The starting design is an 83-residue helical minibinder set against a transcription factor zinc-finger domain-containing protein from Myxococcia, or possibly one domain of it.

Target sequence: MDCPRCSVELNEIAHEDSAVQRCAECGGIWVGDAADLNKVLLHANLPALSALGGYVNADEISGMCPACNVDLVVVEGGEKRSLAYDTCESCGGIWVDGTEDEPAAELDWKGATSQVVAFFKAFAKKK

Starting design: SREVERLMAETERAIDQLAEHIDDPRQAAFHVRNNRAAVAVAREEAEQGKPEQSIEFLRSQLATLRDRLPPELRPRIDAVLAQ

Every structure and effect on binding described here comes from computation rather than experiment.

Helix 2 of the binder makes most of the interface. At one end, its R26, Q27 and F30 gather around target V56, and R26 forms a salt bridge with target E89. In the middle, its N34 and N35 rest on target S50. At the far end, its V41 lies against a target helix and its E44 pairs with target K39. Helix 3 adds contacts with target N38, L42, A48 and A51.

## Candidate 1

The binder takes Q to E at position 53 and Q to R at position 61, both in helix 3. Q53 rests on target L42, while Q61 grazes target S50 and A51. With these replacements introduced, predicted affinity falls sharply. No reliable pose emerges, so contacts cannot explain the loss or assign it to either new charge.

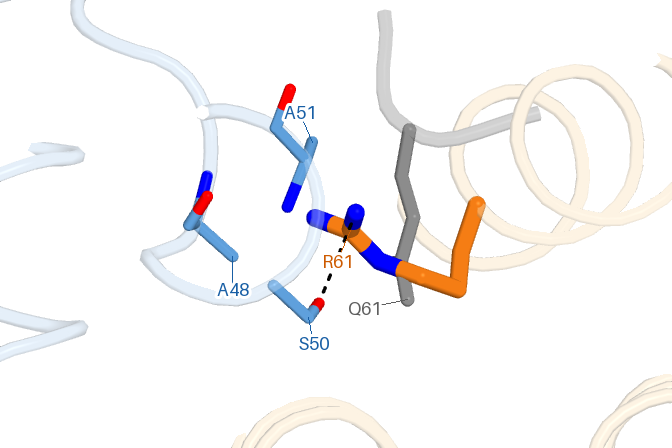
Q to R at position 61 near target A48, S50 and A51, with the old side chain gray, the new one orange and target residues blue. Dashes in these pictures mark polar contacts in a single prediction; the description keeps to bonds found in a majority of the models.

## Candidate 2

The replacement is E to W at position 45 in helix 2, where the glutamate hydrogen-bonds to target H43. Owing to this change, the modelled complex strengthens greatly. W45 lies against target L42, and covering that hydrophobic side chain with a large ring probably outweighs the lost bond. Binder R68 also gains hydrogen bonds to the backbone of target S50 and A51. This becomes the parent sequence.

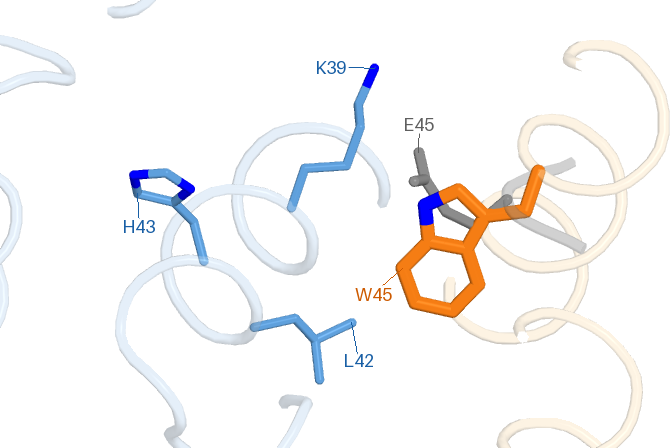
E to W at position 45, with target K39, L42 and H43.

## Candidate 3

Q to I at position 27 changes a helix 2 residue that sits against target Y55 and V56 and hydrogen-bonds to the V56 backbone. When binding is computed, the replacement hurts badly. The complex cannot be placed with confidence, though a plausible cause is that isoleucine has no side-chain amide to bond with the target strand.

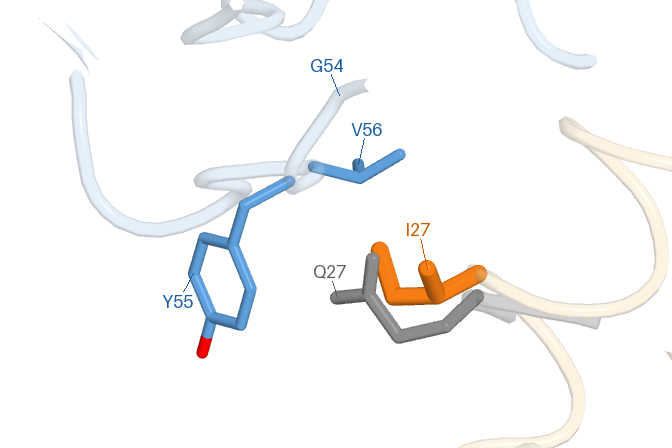
Q to I at position 27, laid onto the parent's pose beside target G54, Y55 and V56.

## Candidate 4

Helix 2 takes E to Q at position 44 and W to P at position 45. E44 forms a salt bridge with target K39 but lies near the like-charged target D17, and W45 covers target L42. Predicted binding goes down. Q44 and P45 still touch K39 and L42 respectively, but the pose shifts, and binder R26 and Q27 lose some packing. Proline may distort the helix, and the missing charge may also contribute.

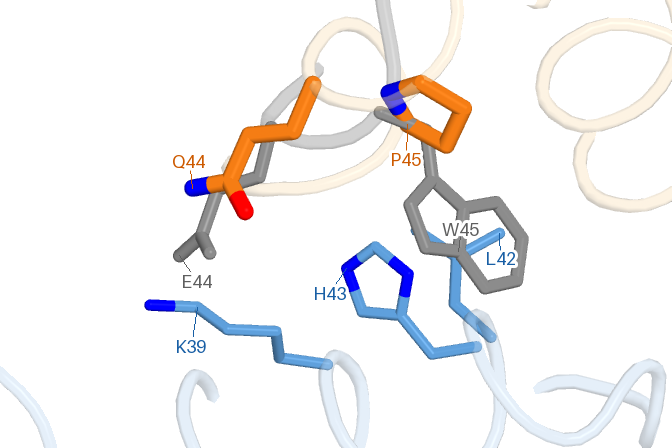
E to Q at position 44 and W to P at position 45 near target K39, L42 and H43, with the old binder laid onto the new pose.

## Candidate 5

M to L at position 8 in helix 1 comes with N to H at position 35 in helix 2. M8 has no lasting target contact, and N35 only brushes target S50 in the parent. With both introduced, predicted affinity rises. H35 settles against S50, while L8 stays off the interface. The ring may fit better, or leucine may help the binder's own fold, and the two effects are not separated. Both pass into the parent sequence.

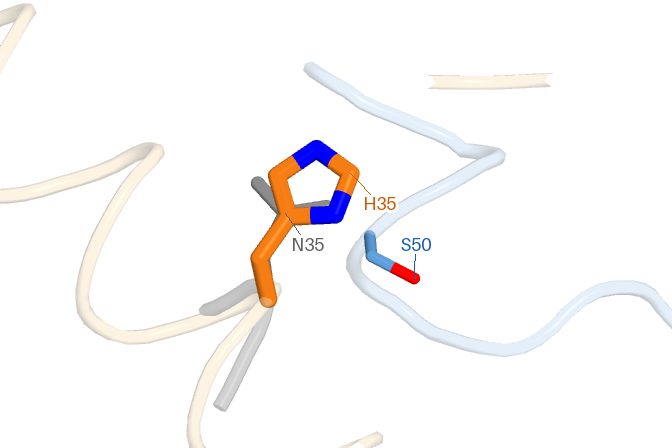
N to H at position 35, with target S50.

## Candidate 6

Q to Y at position 27 replaces the glutamine that contacts target Y55 and V56 and bonds to the V56 backbone. As a result, the modelled complex weakens. Y27 still touches V56 but loses both Y55 and the hydrogen bond, suggesting that aromatic bulk cannot stand in for a well-placed amide.

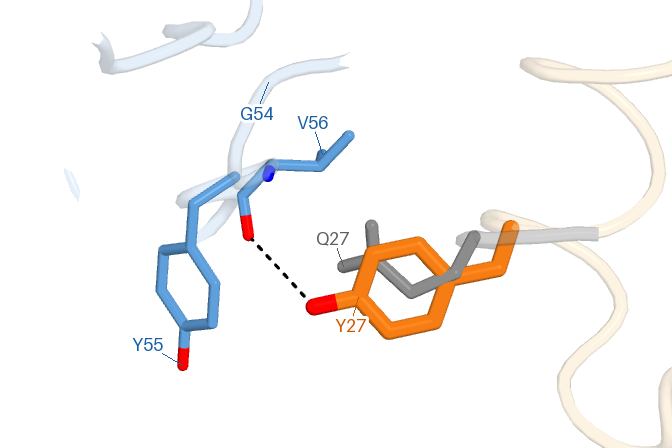
Q to Y at position 27, with target G54, Y55 and V56.

## Candidate 7

F to W at position 30 enlarges a helix 2 ring lying on target G53, G54, V56 and V75. The replacement is predicted to hurt binding. W30 touches the same residues, so the contacts do not explain the result. The larger ring may simply fit this patch less well.

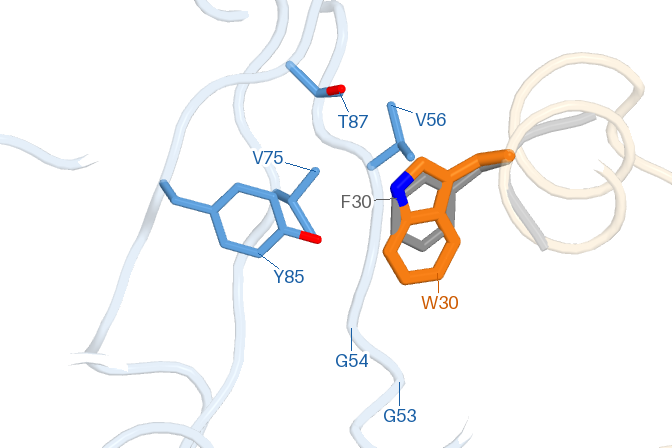
F to W at position 30, with target G53, G54, V56 and V75.

## Candidate 8

This candidate combines E to Q at position 44 with F to M at position 57. E44 pairs with target K39, and F57, in helix 3, touches target L42 and A48. Computed binding stays about where it was. Q44 hydrogen-bonds to K39 and M57 keeps L42, while binder W45 loses its contact with that leucine. The replacements could each be neutral or could offset one another, and neither is kept.

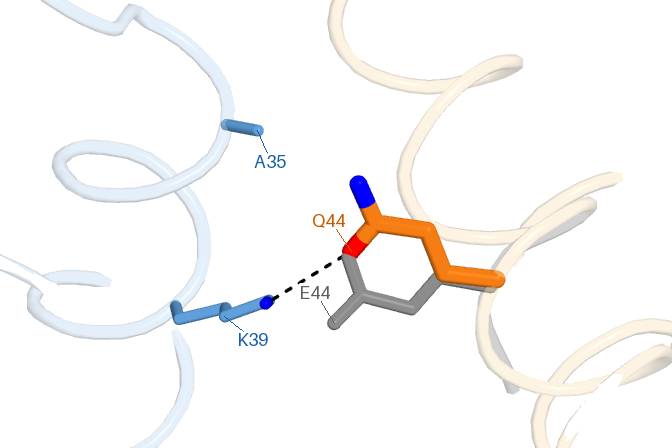
E to Q at position 44, with target A35 and K39.

## Candidate 9

E to Y at position 44 exchanges the salt-bridge partner of target K39 for an aromatic residue. With tyrosine introduced, predicted affinity holds roughly steady. Y44 lies along K39 and hydrogen-bonds to target E16, which probably compensates for the lost charge pair. The parent keeps E44.

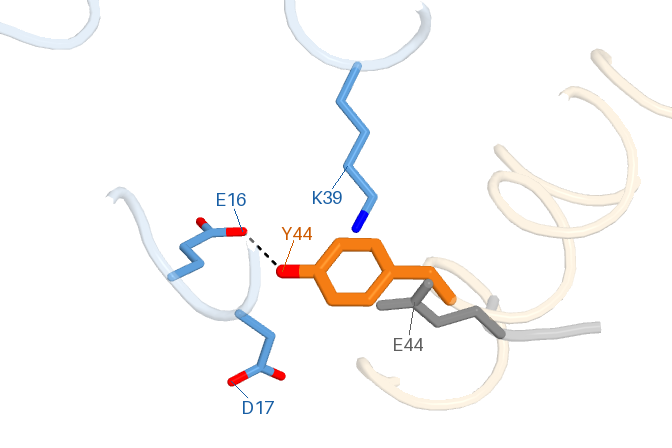
E to Y at position 44, with target E16, D17 and K39.

## Candidate 10

T to A at position 64 shortens a helix 3 residue in light contact with target S50 and A51. Owing to this replacement, the modelled complex weakens. A64 makes no persistent target contact, so even the threonine's marginal touch appears useful.

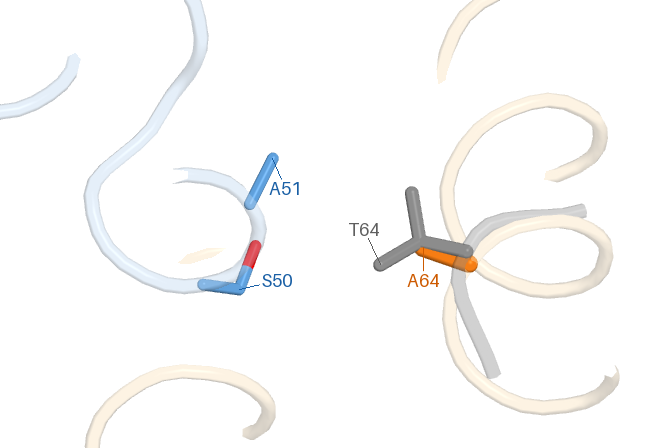
T to A at position 64, with target S50 and A51.

## Candidate 11

Q to W at position 27 is paired with T to Y at position 64. Q27 holds the target strand at Y55 and V56, and T64 skims target S50 and A51. In the calculation, the pair hurts binding severely and leaves no dependable pose. The big rings may crowd the interface, though neither can be singled out.

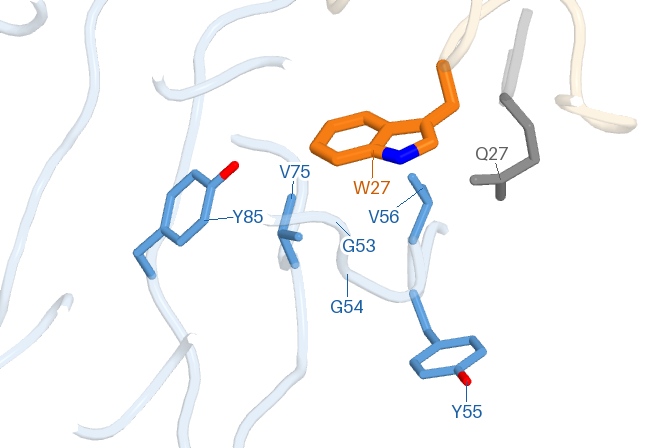
Q to W at position 27, with target G53 through V56, V75 and Y85.

## Candidate 12

H to G at position 35 removes the side chain resting on target S50. Predicted binding goes down steeply. G35 hardly reaches S50, and binder V41 loses contact with target A35. Glycine probably costs both packing and stability in the middle of the main binding helix.

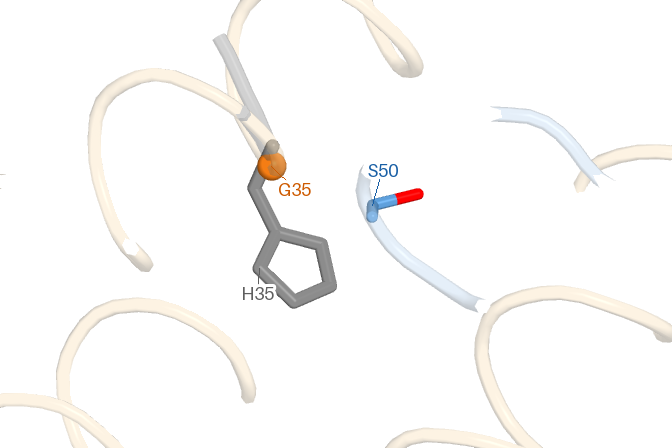
H to G at position 35, with target S50.

## Candidate 13

R to Y at position 26 changes the helix 2 arginine that lies against target V56, A58 and E89 and forms a salt bridge with E89. With this replacement, expected affinity falls. Y26 still touches A58 and E89 but gives up V56 and the salt bridge, which suggests that a long, positive side chain suits this site.

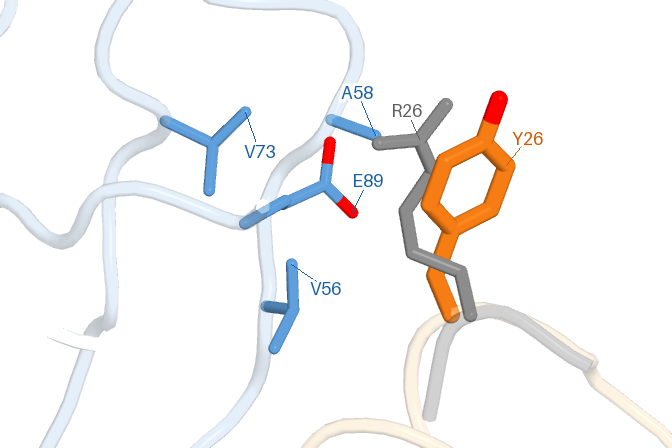
R to Y at position 26, with target V56, A58, V73 and E89.

## Candidate 14

Helix 2 takes R to Y at position 33 and N to Y at position 34. R33 bonds to the backbone of target E89 and touches target G92, while N34 rests on target L49 and S50. Owing to the pair, the modelled complex weakens. Y33 keeps G92 and bonds to the backbone of target C91 instead. Y34 adds packing with target I94 and hydrogen bonds to target Y85 and T87. These richer contacts do not explain the loss, though fitting both rings may introduce strain.

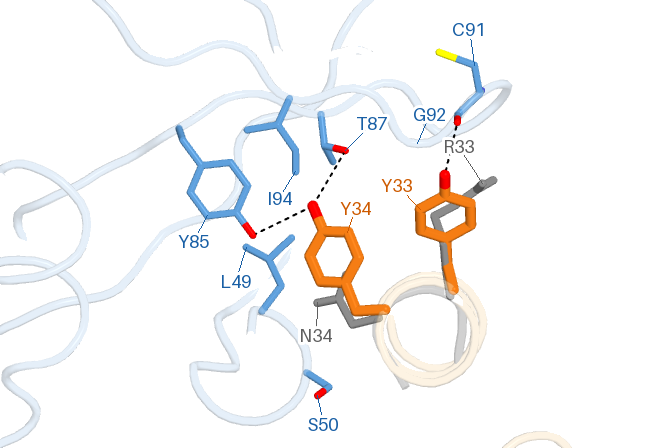
R to Y at position 33 and N to Y at position 34, with target L49, S50, Y85, T87, C91, G92 and I94.

## Candidate 15

Q to N at position 27 and W to L at position 45 shorten the residues that meet target Y55 and V56 at one end of helix 2 and target L42 at the other. Together they are predicted to hurt binding greatly. N27 preserves the glutamine's contacts, including the backbone bond, whereas L45 has no stable hold on the target. That points toward position 45, although a cost from the shorter amide cannot be excluded.

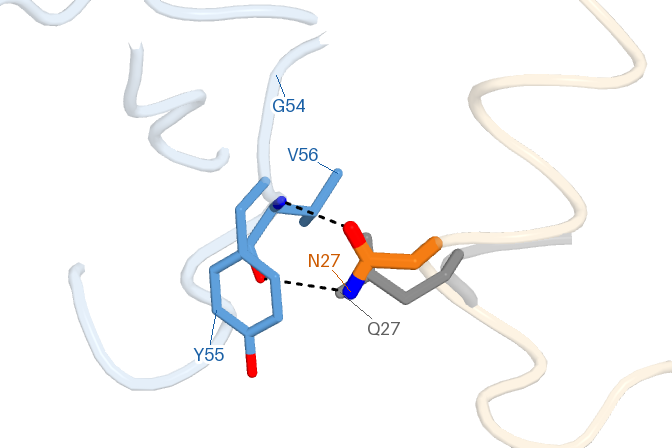
Q to N at position 27, with target G54, Y55 and V56.

## Candidate 16

E to Q at position 44, this time alone, neutralizes the partner of target K39. Computed binding goes down. The salt bridge becomes a hydrogen bond, probably a weaker link, without the compensating contacts that tyrosine makes. By comparison, M57 seems to offset this cost in candidate 8.

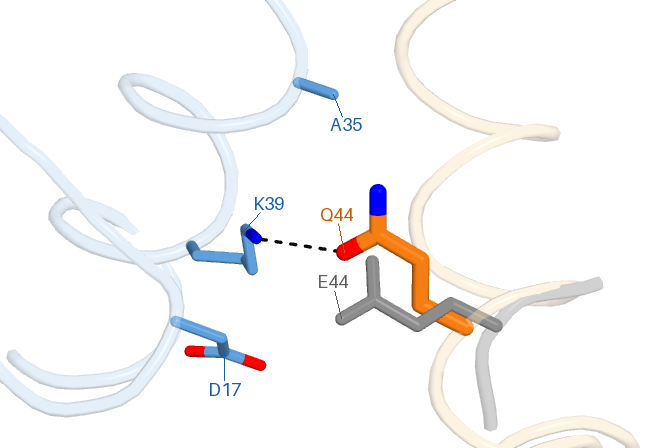
E to Q at position 44, with target D17, A35 and K39.

## Candidate 17

R to T at position 33 trims the residue that reaches target G92 and the backbone of target E89. With threonine in place, predicted affinity is about unchanged. T33 only grazes G92, so the arginine's contacts appear to bring little net benefit. The parent keeps R33.

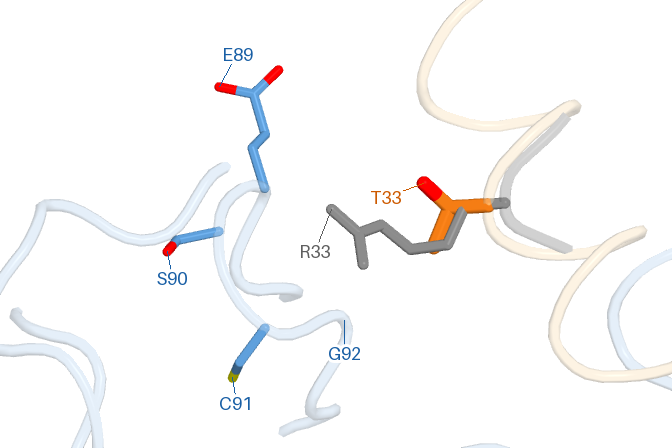
R to T at position 33, with target E89, S90, C91 and G92.

## Candidate 18

Q to L at position 27 comes with R to L at position 68 in helix 3. Both original residues hydrogen-bond to the target backbone, Q27 at V56 and R68 at S50 and A51. Owing to these replacements, the modelled complex weakens greatly. Neither leucine stays in contact with the target. The lost backbone bonds are a likely cause, but each position's share is unknown.

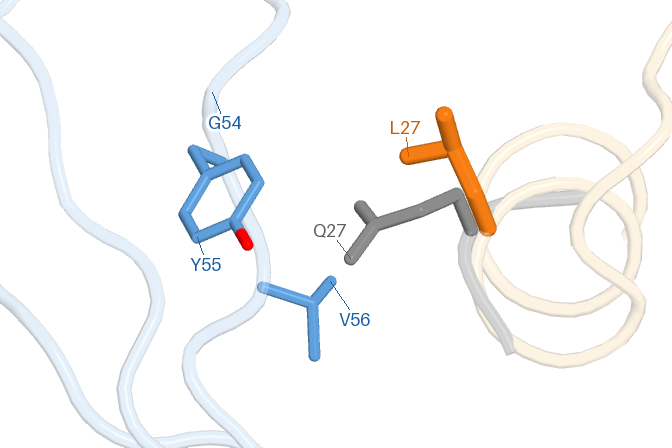
Q to L at position 27, with target G54, Y55 and V56.

## Candidate 19

F to L at position 57 replaces the helix 3 ring that touches target L42 and A48. The replacement is predicted to help binding. L57 keeps only L42, and binder R33 trades its bond to the target E89 backbone for one to target T87. The contacts offer no clear explanation, but a smaller hydrophobic residue may seat more comfortably here, consistent with the apparent benefit of methionine. L57 joins the parent sequence.

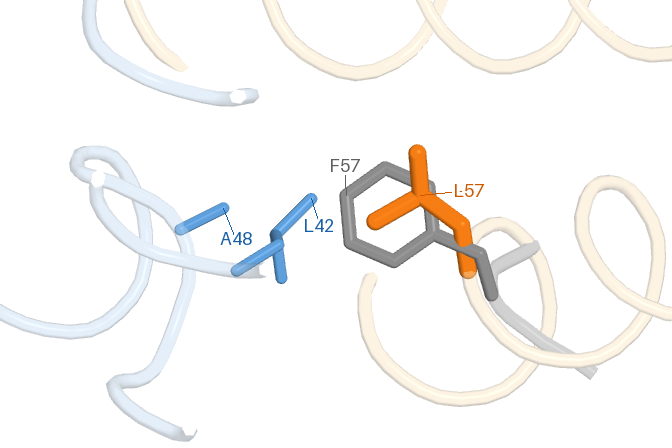
F to L at position 57, with target L42 and A48.

## What the predictions favor

Candidate 19 is the best design overall, with a confidently modelled interface and far better predicted binding than the start. It carries M to L at position 8, N to H at position 35, E to W at position 45 and F to L at position 57.

Final sequence: SREVERLLAETERAIDQLAEHIDDPRQAAFHVRNHRAAVAVAREWAEQGKPEQSIELLRSQLATLRDRLPPELRPRIDAVLAQ

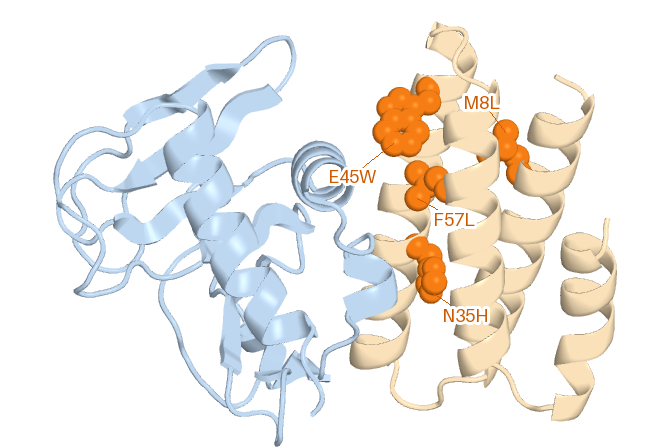
The final complex, with the target pale blue, the binder pale orange and side chains that differ from the start as orange spheres.

The predictions favor a binder whose helix 2 is held at both ends. Around target V56, they prefer arginine at position 26 to pair with target E89, glutamine at 27 to bond with the strand backbone, and phenylalanine over tryptophan at 30. Around target L42, they prefer tryptophan at position 45 and a medium-sized hydrophobic residue such as leucine at 57. Beside target K39, position 44 does about equally well with glutamate or tyrosine and less well with glutamine.

Between those ends, target S50 and A51 are best served in this series by binder H35, T64 and R68, although R68 is never changed alone. Position 33 tolerates threonine. The predictions argue against hydrophobic or aromatic residues at 27, glycine at 35 and alanine at 64. With less certainty about the individual replacements, they also disfavor proline or leucine at 45, paired tyrosines at 33 and 34, and E53 combined with R61.